How does a nanobody get a grip on a small protein whose surface mixes oily side chains with charged ones? Burying a nonpolar patch pays, but every polar group stripped of water along the way needs a new partner. Our target poses that problem: it is a bacterial DUF7417 domain-containing protein, or possibly one domain of it.

Target sequence: MNQKEIGDLIDSVIDYEMGEMPADKVTPFFQQLIDSGLAWSLQGFYGRHARSLIDSGLCHMDQGRRPNLSGS

Starting nanobody: QVQLVESGGGLVQPGGSLRLSCVASGFTDSDGPQNWFRQAPGKEREFVAGVLRVLGMPYYADSVKGRFTVSRDDAKNTVYLQMNSLKPEDTGVYYCKRPDIPRGTALWGQGTQVTVSS

This is the structural model for those sequences.
């Protein structure tokens, strides 16, 4: 993640915490936290909700998904 | 079971001070964001102040900067709002809010009335 992408994601955390993030952006926001690994570095609140989203299928943990040539 | 309870509102003169409290109970997410909003009669709710957990710093609406101070006591699951130099335009119901989560809506307290009148 380059410096601009890190800054944009931190700005999104700030928007979320300030109640300025639209409700329909919250799930994509948590997906970004999961993809970047930041979900597991912030306060436990973020990690707990990120895990719940993965378990319910609303988010996914497929970082490093590898190409698969198994005959699809 | 899970609730936010605001207290400390009242009637004060312009220039006066009040200290609001927001106690969270029944939460397993005691370390989550917990912010102040207010609603004047006939207006929509607006953000007032909060503590940015990611940076550990307070954030304020422009209309209250320099007059209001937010603080947090994690051991008590309580967020405070110290309101100084109060003005008639600060009149309204003050609410505490925890943010939207993907599978649920934001949680609001019942509110506490603040009235600034001479």
């Amino acid at each position: 993640m380059n410096q601009k992408e890190i800054g944009d994601l931190i700005d999104s955390v700030i928007d979320y915490e300030m109640g300025e993030m639209p409700a329909d952006k919250v799930t994509p926001f948590f997906q970004q936290l999961i993809d970047s690994g930041l979900a597991w570095s912030l306060q436990g609140f973020y990690g707990r909700h990120a895990r719940s989203l993965i378990d319910s299928g609303l988010c996914h943990m497929d970082q490093g998904r590898r190409p698969n040539l198994s005959g699809s | 079971q899970v609730q936010l309870v605001e207290s400390g509102g009242g009637l004060v003169q312009p220039g006066g001070s009040l200290r609001l409290s927001c106690v969270a109970s029944g939460f397993t997410d005691s370390d989550g964001p917990q912010n102040w909003f207010r609603q004047a009669p006939g207006k929509e709710r607006e953000f007032v102040a909060g503590v940015l957990r990611v940076l550990g710093m307070p954030y304020y609406a422009d209309s209250v900067k320099g007059r209001f101070t937010v603080s947090r006591d994690d051991a008590k699951n309580t967020v405070y709002l110290q309101m100084n130099s109060l003005k008639p335009e600060d009149t309204g119901v003050y609410y505490c809010k925890r943010p939207d989560i993907p599978r649920g809506t934001a949680l609001w307290g019942q509110g506490t009335q603040v009235t600034v009148s001479s």

Every structure and every effect on binding here comes from computation, not measurement. Residues are numbered sequentially along each chain, not by an antibody scheme. Each trial edits the binder and is compared with the parent, the best design so far. The first parent has no reliably modelled position on the target.

Q: I can only pay for variants that improve binding. Does A106->W, in CDR3, qualify?

A: It doesn't; predicted binding is about flat. Tryptophan offers far more surface than alanine, but neither version docks convincingly, so we cannot assign the ring any contacts. The parent stays.

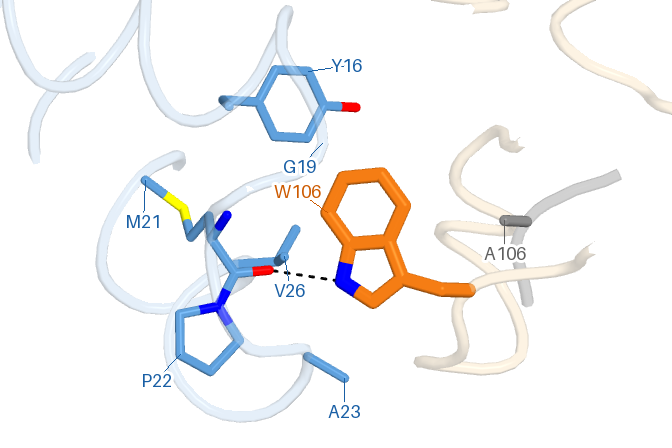
A106->W near target Y16, M21 and A23, with the old side chain gray, the new one orange and target residues blue. Throughout, dashed lines are the polar contacts of just the one model drawn; the text counts only contacts that most of the models share.

Q: Can I order D31->Y in CDR1 with L52->K in CDR2 without worrying about losing binding?

A: No, binding is predicted to drop. The pair removes an acid and adds a base, but without a trustworthy pose we cannot tell which matters.

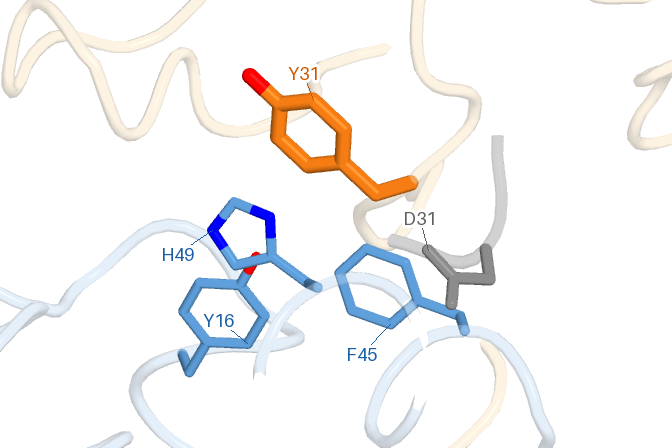
D31->Y near target Y16, F45 and H49, with the old binder laid onto the new pose.

Q: Do G32->K in CDR1 and Y59->S in CDR2 improve binding, or are they a liability?

A: Together they are a predicted liability. A flexible glycine gains a long cationic side chain and an aromatic ring disappears. Docking remains uncertain, so contacts offer no explanation.

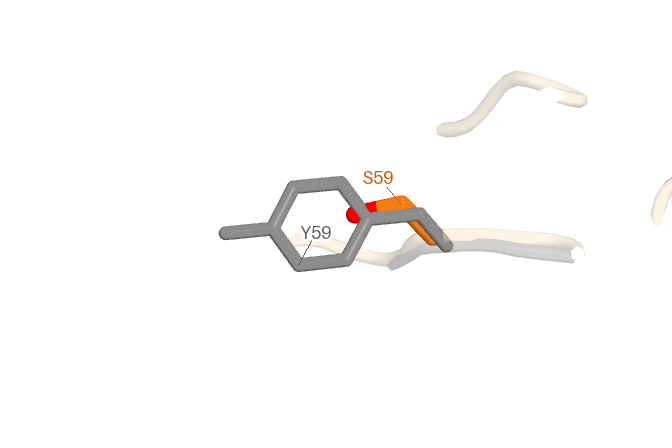
Y59->S, with the old binder laid onto the new pose and no target residue close enough to draw.

Q: Is binding preserved, improved or reduced after L52->I and V54->F in CDR2?

A: Preserved, by prediction. Contacts do emerge: binder I52 rests against target I14 and E17, and binder F54 against target I10, V13 and L42. These mostly nonpolar neighbours suit oily side chains, yet bring no net gain, and we keep the parent.

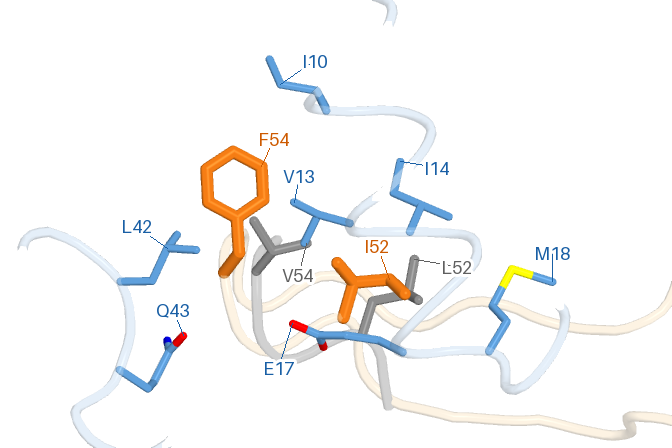
L52->I and V54->F among target I10, V13, I14, E17 and L42.

Q: If I am buying only improvements, does P102->V in CDR3 make the cut?

A: It doesn't; predicted binding goes down. Losing proline's ring may loosen the loop, though with no settled pose that is a guess.

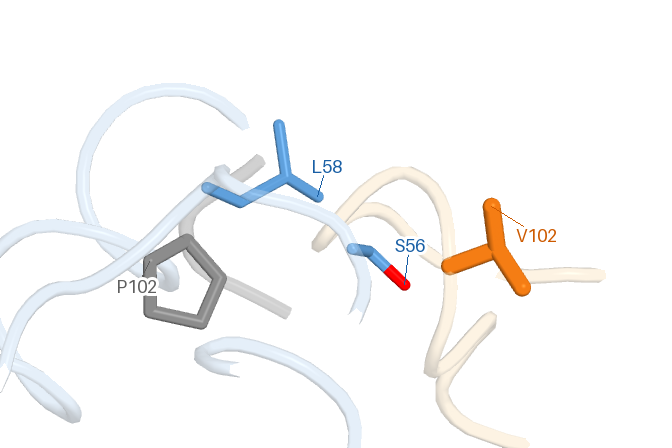
P102->V near target S56 and L58, with the old binder laid onto the new pose.

Q: Is it safe to order P33->N in CDR1 with I101->V in CDR3?

A: No, expect weaker binding. One edit frees the backbone and the other trims a hydrophobic side chain. Neither design is placed reliably enough to separate their effects.

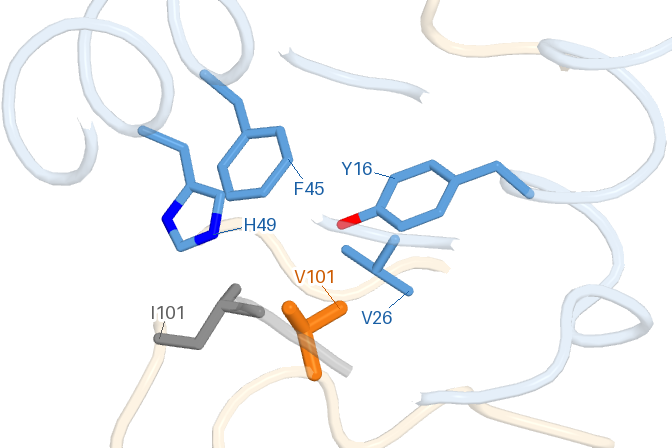
I101->V near target Y16, V26, F45 and H49.

Q: Is V51->Q in CDR2 a help or a liability?

A: Neither; it is predicted to be neutral. A polar amide replaces a small hydrophobe, and the binder still finds no definite seat. The parent stays.

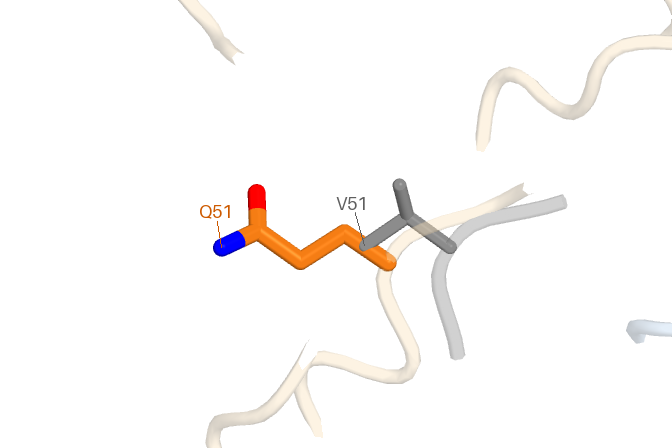
V51->Q, with no target residue close enough to draw.

Q: Does binding hold, rise or fall with D31->N in CDR1 and V54->I in CDR2?

A: It falls in the model. These are conservative edits, one removing a charge and one adding a carbon, and the uncertain docking leaves the loss unexplained.

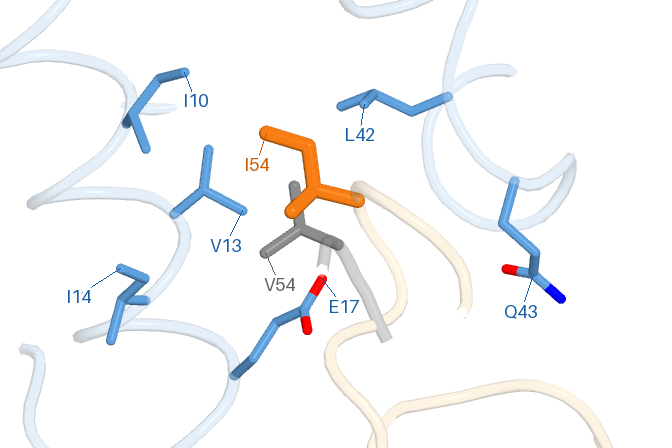
V54->I near target I10, V13, I14, E17 and L42.

Q: My budget covers only stronger binders. Does L55->V in CDR2 qualify?

A: It doesn't; computed binding declines. Valine is shorter and branches closer to the backbone, but there is no dependable interface in which to judge that.

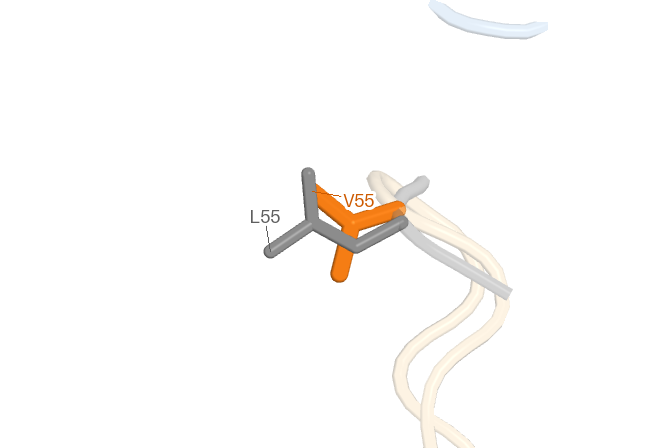
L55->V, with the old binder laid onto the new pose and no target residue close enough to draw.

Q: Can I order P99->Y in CDR3 without risking binding?

A: Yes, binding is predicted to improve greatly, and the binder now takes a definite pose. Its Y99 lies against target Y16, G19, M21, A23 and V26, and hydrogen-bonds to the backbone of G19 and M21. Tyrosine plausibly fits because its ring covers nonpolar surface while its hydroxyl can satisfy exposed loop backbone. Removing proline may also let CDR3 reshape. This becomes the parent.

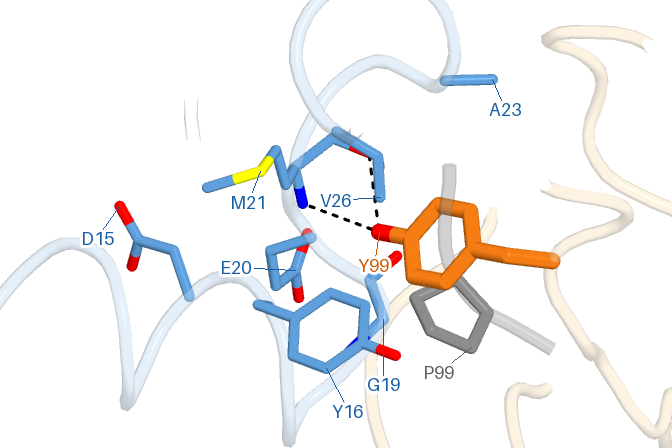
P99->Y among target Y16, G19, M21, A23 and V26, with the old binder laid onto the new pose.

Q: Does G104->L in CDR3 improve binding, or is it a liability?

A: It is a predicted liability. Glycine only grazes target A23 and D24, whereas leucine reaches target T27 and L58. But binder I101 trades target V26 for F30, and binder Y99 loses its hydrogen bond to target G19. The added bulk seems to shift the loop at a net cost.

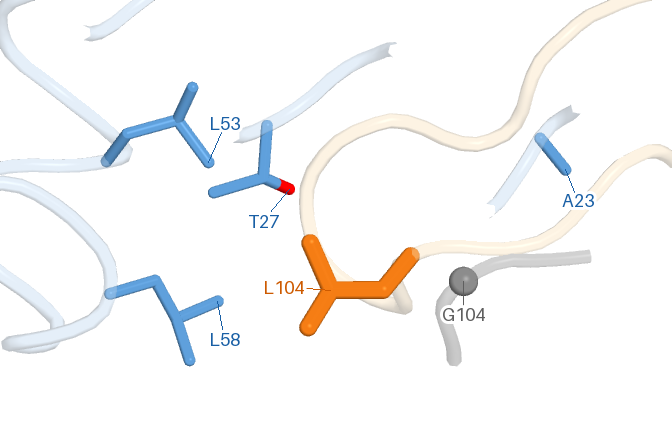
G104->L near target A23, T27, L53 and L58.

Q: Is binding preserved, improved or reduced after N35->V in CDR1, V54->I in CDR2 and Y99->I in CDR3?

A: Sharply reduced in the prediction, and the pose dissolves. In the parent, binder N35 hydrogen-bonds to the backbone of target E17 and M18, while binder V54 contacts target V13 and E17. Aliphatic side chains cannot replace the hydrogen bonds of N35 or Y99, a likely cause, though no edit is isolated.

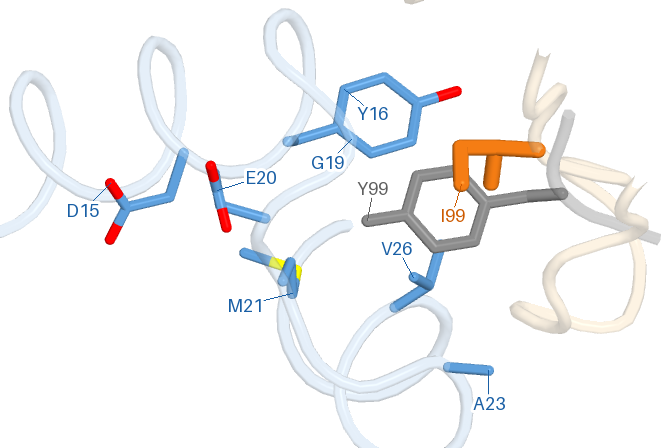
Y99->I near target Y16, G19, M21 and V26, with the variant laid onto the earlier design's pose.

Q: On this parent, does A106->W qualify as an improvement worth paying for?

A: It doesn't; predicted binding is roughly level. Alanine just brushes target A23, while tryptophan covers target Y16, G19 and A23 and hydrogen-bonds to the M21 backbone. However, binder F37 and Y99 both lose hold of target G19, so gains and losses may cancel. The parent stays.

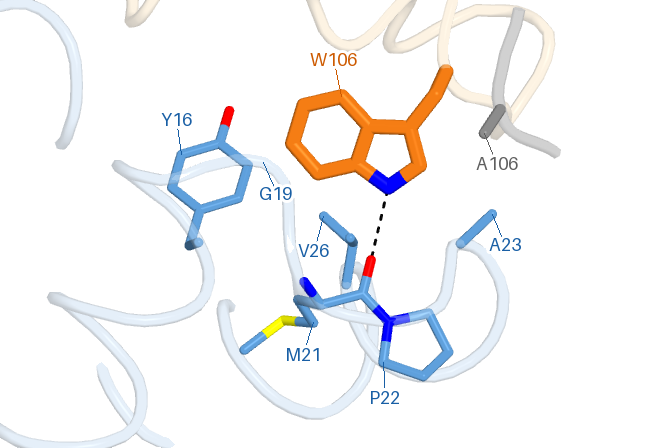
A106->W beside target Y16, G19, M21 and A23.

Q: Can I safely order D29->Q and G32->L in CDR1 with G104->V in CDR3?

A: No, binding is expected to drop. Binder L32 gains contact with target F45 and H49, and binder V104 with target D24. Yet Q29 lacks the hydrogen bond that aspartate makes to target H49, and binder F37 leaves target E20. Trading a polar bond for grease, some of it against an acid, may be a poor bargain.

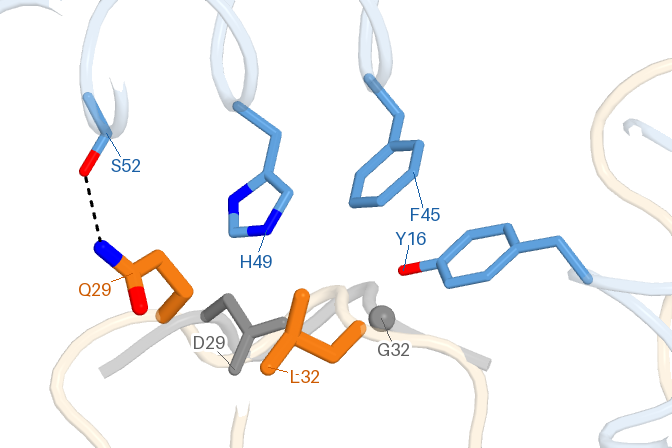
D29->Q and G32->L near target Y16, F45, H49 and S52.

Q: Is Y59->S combined with A106->W an improvement or a liability?

A: A predicted improvement, and our new parent. Binder W106 again covers target Y16, G19 and A23 and bonds to the M21 backbone, while binder Y99 gives up its bonds to target G19 and M21. Serine at binder position 59 mostly loses tyrosine's contact with target M18. Since tryptophan alone is neutral, the serine appears to matter in this pairing, but the contacts do not show why.

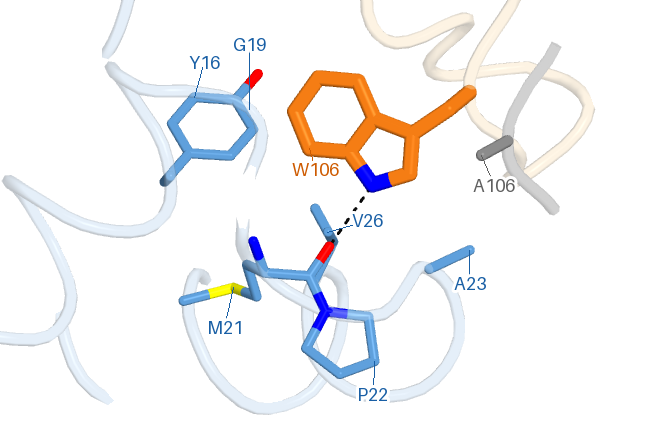
A106->W among target Y16, G19, M21, A23 and V26.

Q: Is binding preserved, improved or reduced after G32->E, S59->Y and G104->L?

A: Improved, the model says, and all three edits carry forward. Where glycine hardly reaches target F45, binder E32 leans on it and hydrogen-bonds to target Y16 and H49, both able to donate to a carboxylate. Binder Y59 regains target M18, and binder L104 meets target L58. Elsewhere, binder D31 gains a bond to the target F45 backbone and binder W106 settles against target M21, while binder P33 and L52 each give up some packing. Glutamate is an attractive explanation, especially as G104->L alone scores poorly on an earlier parent, but it is never tested separately.

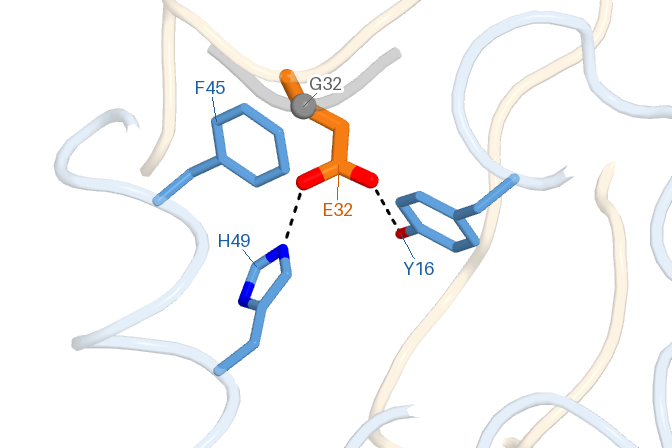
G32->E beside target Y16, F45 and H49.

Q: With funds only for gains, should I buy P33->N with W106->N?

A: No; predicted binding falls steeply. Binder N33 bonds to the backbone of target E17 but loses proline's contact with target F45. Binder N106 only skims target M21 and A23, surrendering tryptophan's broad coverage and backbone bond, and binder Y99 moves from target A23 toward G19 and M21. Small amides probably cannot replace what these rings bury, though we cannot divide the blame.

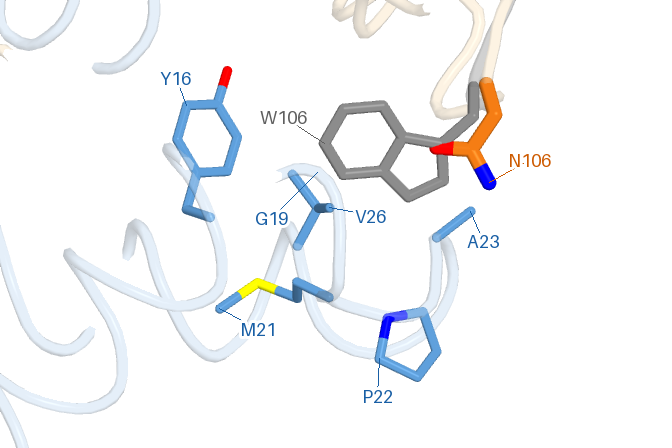
W106->N near target Y16, G19, M21 and A23.

Q: Can I order D29->N, N35->Y and L52->K without fear for binding?

A: No, a large loss is predicted, with no dependable pose left. Asparagine cannot keep the salt bridge from binder D29 to target R48. Tyrosine may be too big where binder N35 meets the backbone of target E17, and lysine brings charge to where binder L52 skirts target I14, E17 and M18. Any of these could contribute.

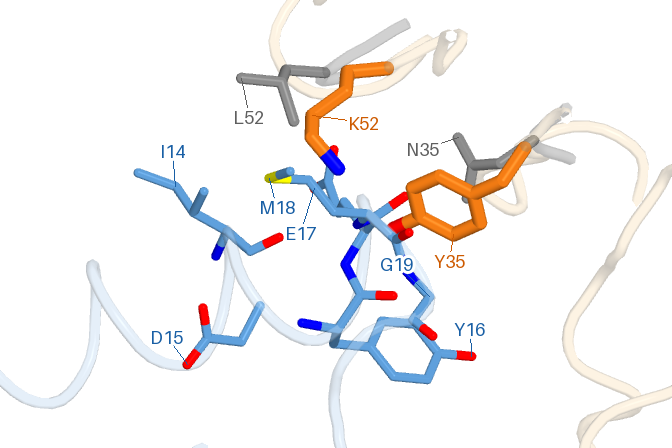
N35->Y and L52->K near target I14, E17, M18 and G19, with the variant laid onto the earlier design's pose.

Q: Does P33->R improve binding, or is it a liability?

A: It is a severe liability by prediction. Proline nestles against target E17 and F45, whereas arginine makes no lasting contact, even with that acid nearby. Binder D29 loses its salt bridge to target R48, D31 its bond to the target F45 backbone, and N35 its packing against target M18. Small gains by binder F37 and L52 do not compensate. This suggests that proline holds CDR1 in shape for its neighbours.

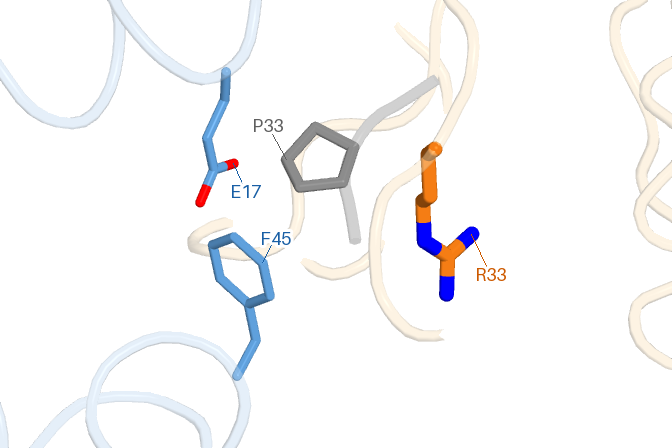
P33->R beside target E17 and F45.

The best design overall carries G32->E, P99->Y, G104->L and A106->W. It has a confidently modelled interface and is predicted to bind far better than the start.

Final nanobody: QVQLVESGGGLVQPGGSLRLSCVASGFTDSDEPQNWFRQAPGKEREFVAGVLRVLGMPYYADSVKGRFTVSRDDAKNTVYLQMNSLKPEDTGVYYCKRYDIPRLTWLWGQGTQVTVSS

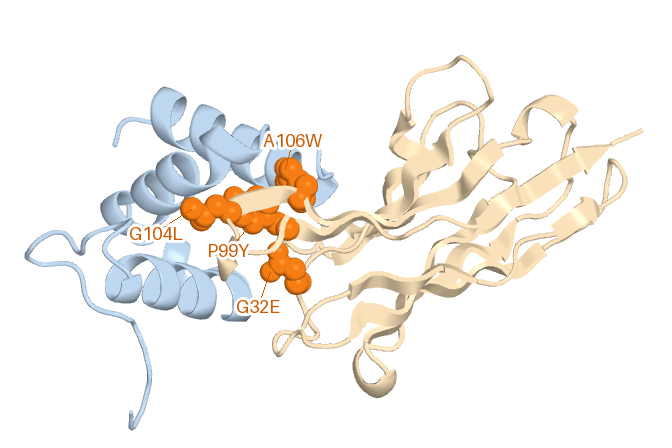
The final complex, with the target pale blue, the binder pale orange and side chains that differ from the start as orange spheres.

So what does this target want? The predictions favor aromatic rings in CDR3 against target Y16 and the stretch from G19 to V26, ideally able to hydrogen-bond to backbone. Binder Y99 is the clearest case, with W106 helpful only in context. Nearby, hydrophobic binder I101 covers target F30, H49 and L53, and L104, also context-dependent, reaches target L58.

In CDR1 they favor acids: binder D29 and D31 pair with target R48, and E32 bonds to target Y16 and H49. Compact, rigid P33 sits between target E17 and F45, and the small amide of N35 meets the target E17 backbone. Binder R53 and V54 add bonds to target E17 through their own backbone, while binder N35, F47 and Y59 surround target M18.

The predictions argue against arginine at binder position 33 and, less cleanly because the edits come in groups, against removing the CDR1 acids, replacing N35 with a hydrophobe or shrinking the CDR3 aromatics. Extra bulk is favored only when the contacts it makes outweigh those it displaces.